# Editing a minibinder against an ester cyclase

The target was an ester cyclase from Amycolatopsis methanolica, possibly a single domain of the protein.

Target sequence: MRPRRGHRNRPLPGRRARRAEAERQFAGFFRAFRDYRVRADYLRTAGDLVVGAGTISATMRGALAGIEPTGKSFELPFACHWQVHDGLIAHERFFFDFHWMCEQLGLSTDEAGKRFTEWREVA

Starting minibinder, 91 residues: MKRSFESFMDELLSVEDKEKRDELTEYLALFLFILLRVFGRVTVAAIKVALNMMNAAPDRDNDKLRKAAKRFKSVFSDEEYDEAFEIVNRI

Predicted starting complex, target first:
């Protein structure tokens, strides 16, 4: 339950040596959402900070976290912050409306939220 | 022959079969995502170029895709590209 307290971003690979975990999570995500797209409206820098916003979209064609694919799509705005140090992302914050995504996908927000959290902790 | 980023992009840009093109397009998106998010070597320019490819491929904008691929090919080392291919192939 703790990973979603506040808007805390998870550390990126290489800084925390969590590359294998990120690989498994991204593999699971893409199996479910093979057409995932990120369309940036802008990316801007202020020193070592990169900020961006745009639209993310995908169609749920595969199972994820024990939830069967619904065949439905999401399209929703996102915002992101990356703090870059020596050409590497040191911190990432990625913001989107999870409830709105679940509504578009035809999923219960509470059930999907619980299952995705458990899946990330085990996978 | 090992798969290089250049040879993969040449295949994607030349394929005529719609189903195969869609398959390679999805592969490219995962490949780019792994390079940017798992390896974490990013600048604003690299992120922009990767996003251009991620969008140009499904839009079938081969001119835009080819231009972005040229700019992207030197962002990571050959070893990083090889590792990213290995990761994607396991998925």
């Amino acid at each position: 339950m703790r990973p979603r307290r506040g808007h805390r971003n998870r550390p990126l690979p290489g800084r925390r040596a969590r590359r294998a975990e990120a690989e498994r999570q991204f593999a699971g995500f893409f199996r479910a959402f093979r057409d995932y797209r990120v369309r940036a409206d802008y990316l801007r820098t202020a020193g070592d900070l990169v900020v961006g916003a745009g639209t993310i979209s995908a169609t749920m064609r595969g199972a994820l976290a024990g939830i069967e694919p619904t065949g439905k799509s999401f399209e929703l705005p996102f915002a992101c912050h990356w703090q870059v140090h020596d050409g590497l992302i040191a911190h990432e914050r990625f913001f989107f409306d999870f409830h709105w995504m679940c509504e578009q996908l035809g999923l219960s927000t509470d059930e999907a939220g619980k299952r995705f959290t458990e899946w990330r902790e085990v996978a | 022959m090992k798969r290089s980023f250049e040879s993969f992009m040449d295949e994607l840009l030349s394929v005529e079969d719609k189903e195969k093109r869609d398959e390679l397009t999805e592969y490219l998106a995962l490949f780019l995502f792994i390079l940017l998010r798992v390896f974490g070597r990013v600048t604003v320019a690299a992120i922009k170029v990767a996003l251009n490819m991620m969008n140009a491929a499904p839009d079938r904008d081969n001119d835009k895709l080819r231009k972005a691929a040229k700019r992207f090919k030197s962002v990571f080392s050959d070893e990083e590209y090889d590792e990213a291919f290995e990761i994607v192939n396991r998925i």

The target's site combined a helical face, including R19, E23, F26 and F30, with strands bearing R37, L43, W82, I89 and E92, and the adjoining loops. All structures and outcomes here were computed, not measured. Each design was made from the best one so far, called the baseline.

## V to F at position 42, V to A at 44, I to T at 87

The binder's loop residue V42 touched target I89 and hydrogen-bonded to G87, backbone to backbone. Binder V44 lay against target T45 and V50, and binder I87 against target E23. Predicted binding was greatly diminished by these edits, and no reliable pose emerged. The bulky ring may have crowded the loop, though any edit could have contributed.

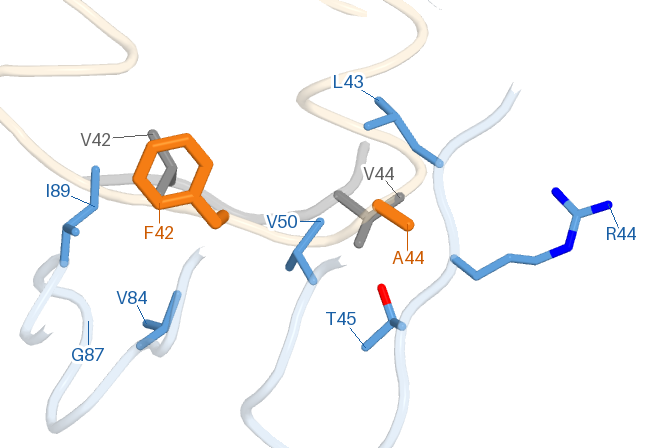
V to F at 42 and V to A at 44 near target T45, V50 and I89, with old side chains gray, new ones orange and target residues blue. These views use one predicted model apiece and draw its polar contacts as dashes; only those that persist from model to model count as bonds in the text.

## V to E at position 38, N to E at 55, R to Y at 90

Binder V38 touched target R19, binder N55 hydrogen-bonded to target R37 and the target's V38 backbone, and binder R90 formed a salt bridge with target E23. Under these edits, the modelled interface became far weaker, with no dependable placement. Losing the asparagine's hydrogen bonding or the salt bridge could explain this.

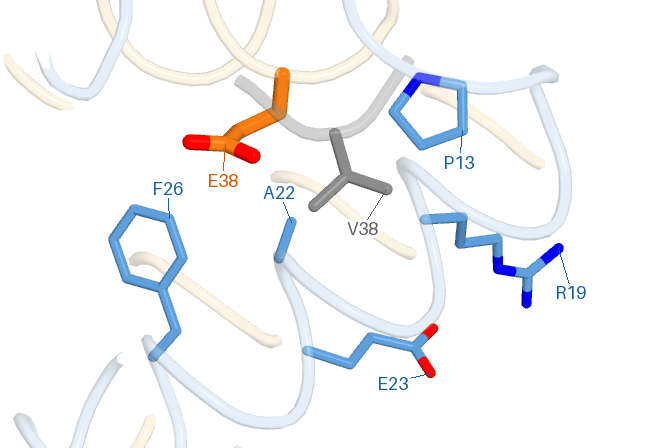
V to E at 38, with target R19, E23 and F26.

## E to S at position 26, F to K at 33, E to L at 83

Binder E26 rested on target R34, binder F33 on target F26 and F30, and binder E83 paired with target R19. In this variant, predicted binding was much weaker than in the baseline, and the pose was uncertain. Lysine probably suited the aromatic patch poorly, while two acids facing arginines also disappeared.

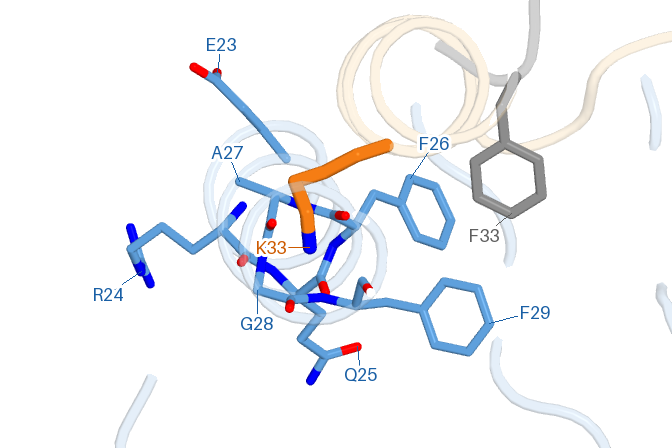
F to K at 33, laid onto the baseline pose, near target F26 and A27.

## V to L at position 38, D to E at 59, I to L at 91

Binder V38 met target R19, binder D59 formed salt bridges with target R37 and R39, and the binder's terminal I91 touched target A27. These conservative edits sharply reduced predicted binding and left no credible pose. Charges were preserved, so side-chain length or shape may have mattered.

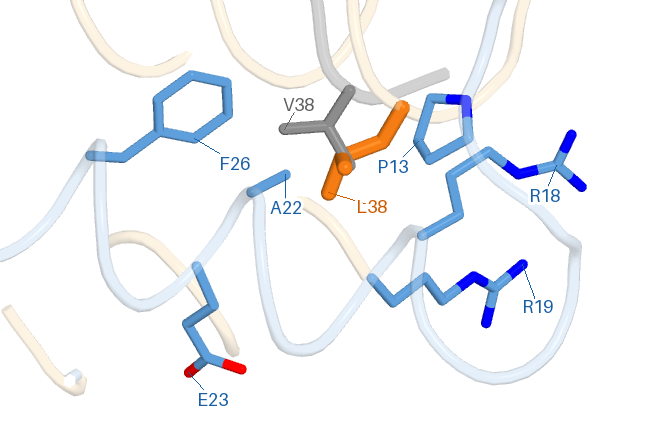
V to L at 38, with target R19, A22 and E23.

## D to E at position 59, I to Q at 91

Binder D59 again started between target R37 and R39, and binder I91 against target A27. With this pair, the computed interface became far weaker, and no trustworthy pose was found. The recurring glutamate suggested that its extra methylene misplaced the charge, but it was never tested alone.

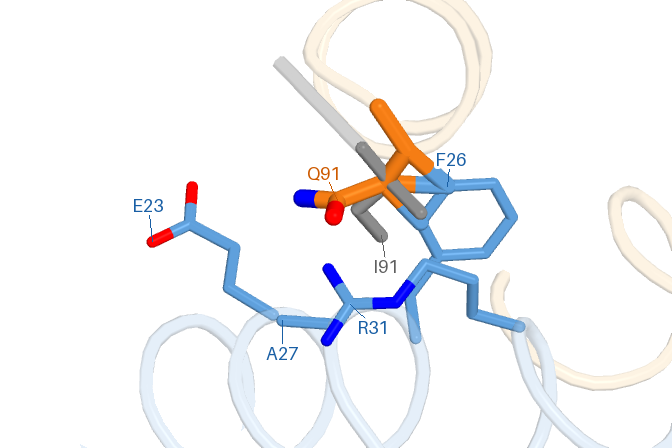
I to Q at 91, with target E23, A27 and R31.

## D to F at position 59, I to M at 87

Binder D59 supplied a charge to target R37 and R39, while binder I87, in helix 5, leaned on target E23. This variant was predicted to bind far less well than the baseline and had no settled pose. Phenylalanine cannot form salt bridges, a plausible cause, although methionine also altered the packing shape.

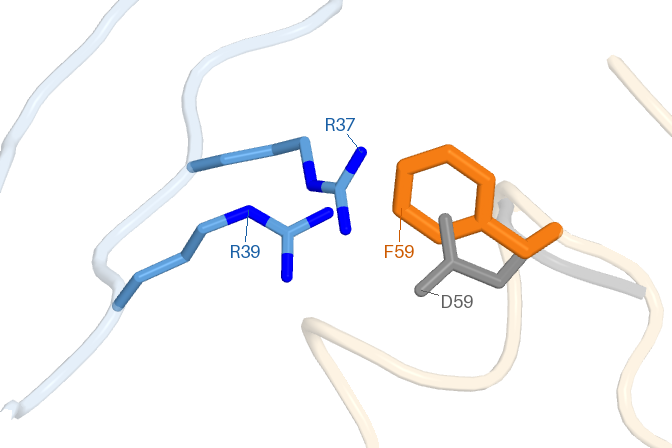
D to F at 59, laid onto the baseline pose, with target R37 and R39.

## R to N at position 37, L to V at 51, I to F at 91

Binder R37 lay on target F26 and formed a salt bridge with E92. Binder L51 touched target V38, and binder I91 target A27. Predicted binding fell steeply, without a reliable pose. Asparagine lacks arginine's reach and charge, and valine may have been too short to replace leucine.

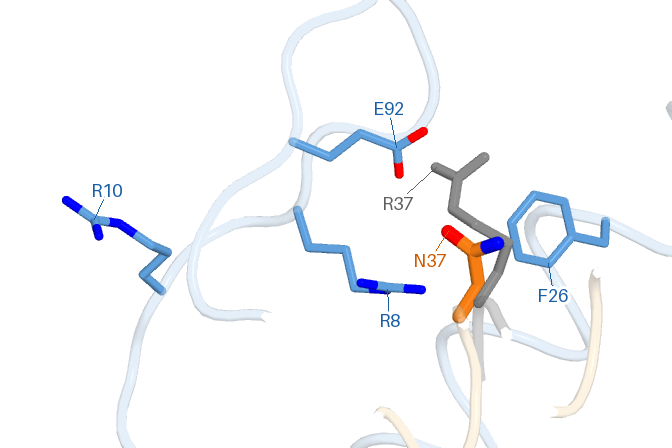
R to N at 37, with target F26 and E92.

## F to P at position 33, I to M at 47

Binder F33, in helix 2, covered target F26 and F30, and binder I47, in helix 3, met target L43 and W82. Under these edits, the predicted interface weakened greatly, leaving placement unresolved. Proline lacks a backbone amide hydrogen and probably disturbed the helix; methionine's share was unknown.

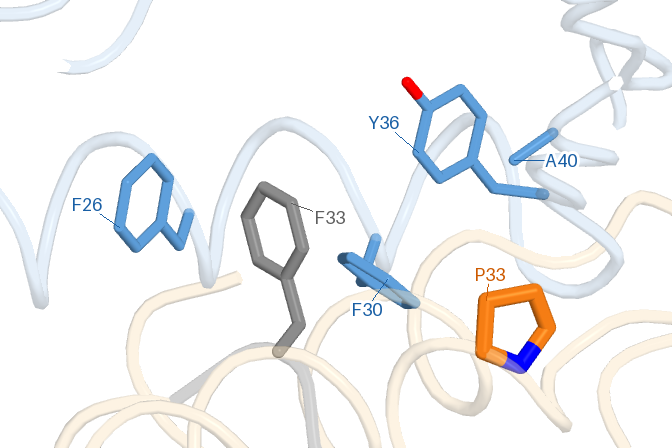
F to P at 33, laid onto the baseline pose, with target F26 and F30.

## R to F at position 37, K to Y at 48, I to H at 87

Binder R37 engaged target F26 and E92, binder K48 touched target L43, and binder I87 target E23. In this aromatic variant, computed binding was far weaker than in the baseline, with no convincing pose. A phenyl ring could not pair with target E92, and the new rings may have fitted poorly.

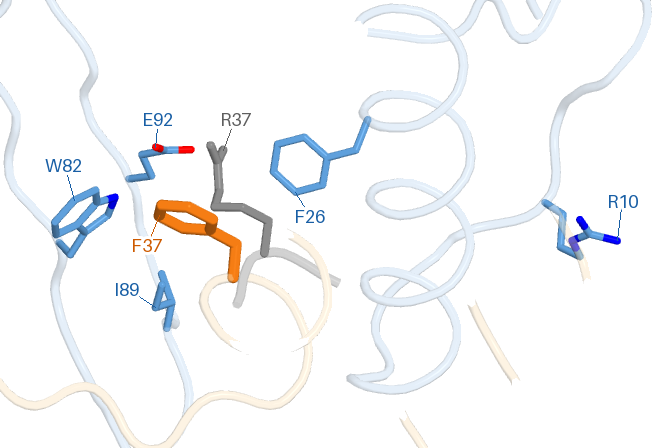
R to F at 37, with target F26, W82 and E92.

## R to K at position 37, R to Q at 41, I to E at 87

Binder R37 spanned target F26 and E92, binder R41 only grazed target G87 and L88, and binder I87 touched target E23. Predicted binding was greatly diminished, and the pose was unreliable. Lysine kept the charge but lacked arginine's flat guanidinium group, while the new glutamate may have repelled target E23.

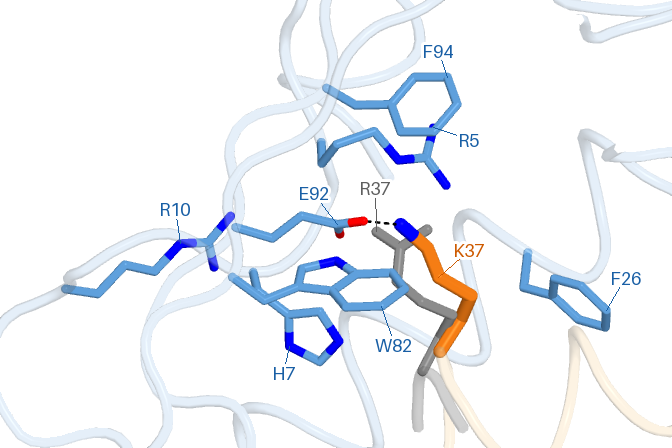
R to K at 37, with target F26 and E92.

## A to L at position 29, P to L at 58, I to L at 91

Binder A29 scarcely reached target F30 and Y36, binder P58 touched target R37, and binder I91 target A27. Under these edits, the predicted interface became stronger, and this design became the baseline.

Binder L29 now rested on target F30, and binder L58 on target D35 and R37. Binder L91 met target E23 and A27, and its backbone hydrogen-bonded to target R31. The leucines probably filled spare room at the interface, though credit could not be divided.

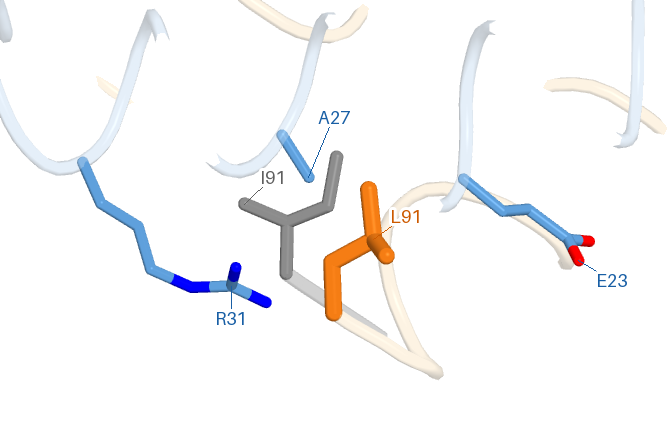
I to L at 91, with target E23, A27 and R31.

## V to A at position 44, I to V at 47, K to Q at 48

In the new baseline, binder V44 touched target L43 and V50, binder I47 target L43 and W82, and binder K48 target L43. This variant was predicted to bind more strongly, and all three edits were carried forward.

Binder A44 lay against target L43 and R44, with a backbone hydrogen bond to T45. Binder V47 and Q48 kept their predecessors' partners, while binder V38 lost a backbone hydrogen bond to target R18. Smaller side chains perhaps let helix 3 settle closer to the strands. Alanine's earlier setback may therefore have reflected its companion edits or the different baseline.

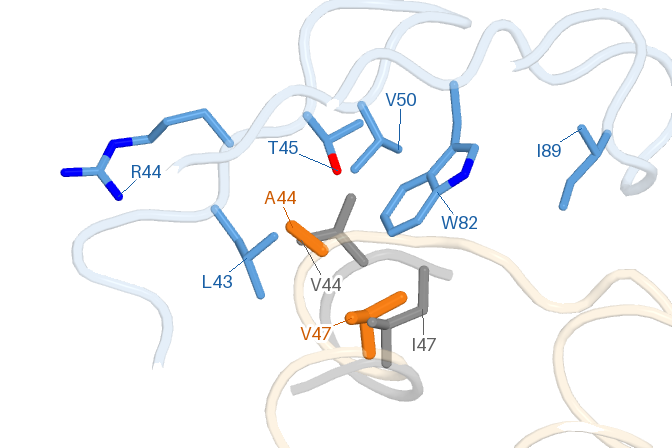
V to A at 44 and I to V at 47, with target L43, T45 and W82.

## F to Y at position 39, N to D at 55, D to Q at 59

Binder F39 touched target R15, binder N55 hydrogen-bonded to the target's V38 backbone, and binder D59 paired with target R37 and R39. Predicted binding dropped sharply, and no dependable pose remained. Aspartate lacks asparagine's side-chain hydrogen-bond donor, and glutamine cannot form salt bridges; either loss could have mattered.

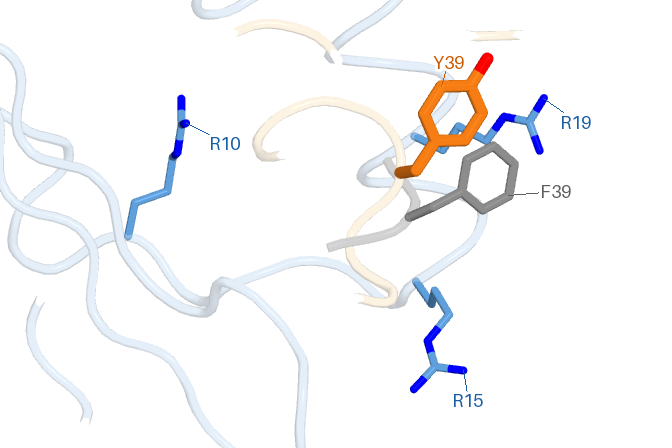
F to Y at 39, with target R15 and R19.

## R to K at position 41, V to A at 42, E to K at 83

Binder R41 brushed target G87, binder V42 nestled against target W82, V84 and I89, and binder E83 formed salt bridges with target R15 and R19. Under these edits, the modelled interface became weaker.

Neither lysine held a steady contact, and binder A42 only skimmed target I89. Binder F39 and I87 lost contacts with target R15 and R19, respectively, while binder V38 reached target E23 and binder N55 packed against target R37. These gains apparently could not offset the lost hydrophobic packing and the charge reversal.

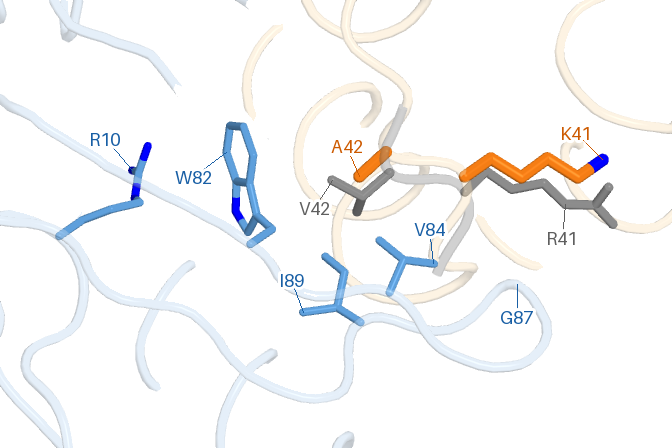
V to A at 42 and R to K at 41, with target V84, G87 and I89.

## I to H at position 34, L to E at 58, E to W at 83

Binder I34 touched target A22, binder L58 target D35 and R37, and binder E83 paired with target R15 and R19. In this variant, predicted binding was far weaker than in the baseline, with no credible pose. The salt-bridging acid was again removed, and the new glutamate may have repelled target D35.

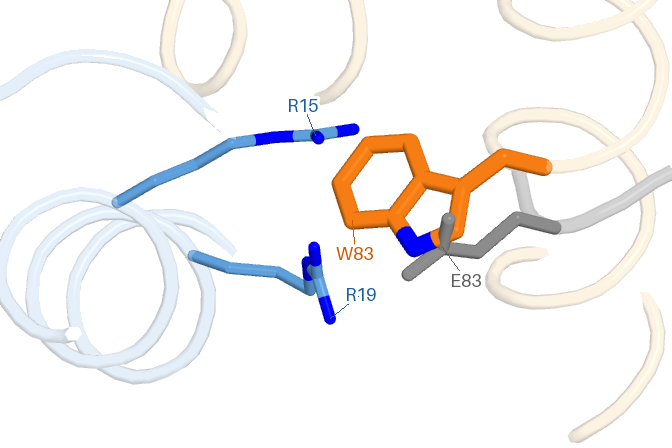
E to W at 83, laid onto the baseline pose, with target R15 and R19.

## E to D at position 26, R to N at 37

Binder E26 lay against target R34, and binder R37 joined target F26 and E92. Predicted binding was greatly diminished by this pair.

The pose shifted: binder D26 had no lasting contact, and binder N37 only grazed target R10 and E92. Binder F39 and E83 lost their contacts with target R15, and binder I87 with target R19. Both replacements were probably too short to anchor helix 2.

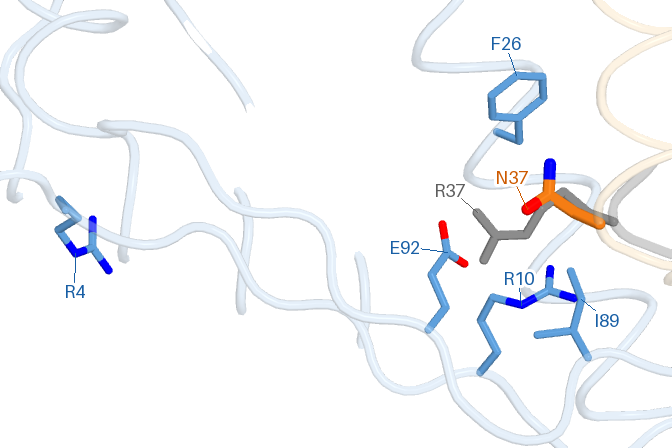
R to N at 37, with target R10, F26 and E92.

## L to E at position 29, L to F at 30, R to K at 90

Binder L29 covered target F30, binder L30 target F26 and F30, and binder R90 paired with target E23. Under these edits, the computed interface became much weaker and its pose uncertain. A charge and a bulkier ring may both have disrupted packing on the aromatic patch.

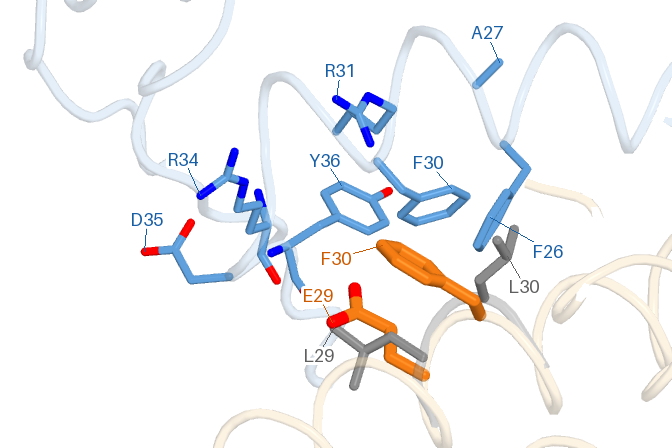
L to F at 30 and L to E at 29, with target F26 and F30.

## F to M at position 33, V to D at 38

Binder F33 lay on target F26 and F30, and binder V38 on target R19. This variant was predicted to bind more strongly than the baseline, and both edits were kept.

Binder M33 retained both aromatic partners. Binder D38 formed a salt bridge with target R19 and touched E23, despite their like charges. Binder E26 traded packing on target R34 for a salt bridge and reached target F30, and binder A44 touched target T45. Binder F39 and E83 lost their contacts with target R15.

Flexible, nonpolar methionine and the new salt bridges may both have helped. Glutamate at 38 had fared badly, perhaps because of its length or its companion edits.

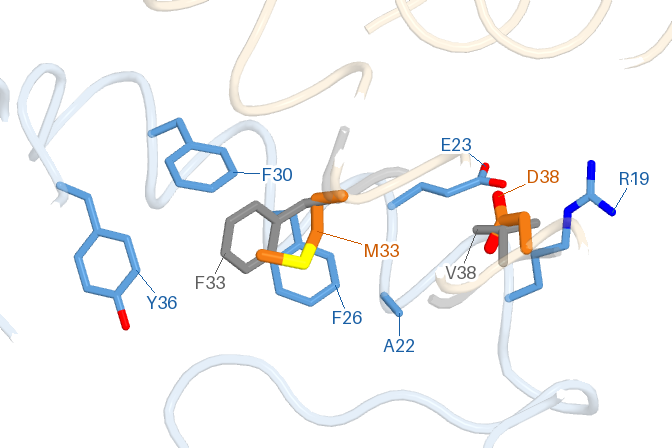
V to D at 38 and F to M at 33, with target R19, E23, F26 and F30.

## The final design and what the target favored

That last design was the best overall, with a confidently modelled interface and far better predicted binding than the start.

Final sequence: MKRSFESFMDELLSVEDKEKRDELTEYLLLFLMILLRDFGRVTAAAVQVALNMMNAALDRDNDKLRKAAKRFKSVFSDEEYDEAFEIVNRL

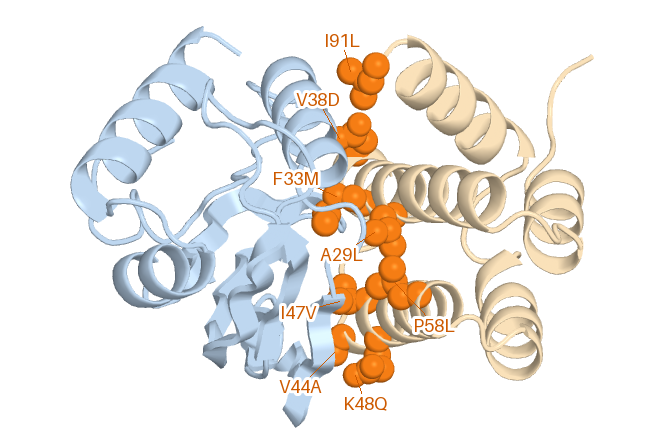
The final complex, with the target pale blue, the binder pale orange and side chains that differ from the start as orange spheres.

Because edits always came in groups, preferences at single positions remained inferences. The predictions favored nonpolar, helix-compatible side chains at binder positions 29, 30 and 33 over target F26 and F30. Along the target's strands, they favored valine at binder 42, compact residues at 44 and 47, leucine at 51 and a hydrogen-bonding asparagine at 55. Leucines at binder 58 and 91 extended the packing.

They also favored well-placed charges: binder R37 against target F26 and E92, binder E26 by target R34, binder D59 by target R37, and binder D38 and E83 by target R19. Every design that replaced binder R37, N55, D59, E83 or I87 was predicted to bind less well. The predictions argued against proline within helix 2, charges on the aromatic patch, and assuming that a residue of the same charge could stand in for a salt-bridge partner.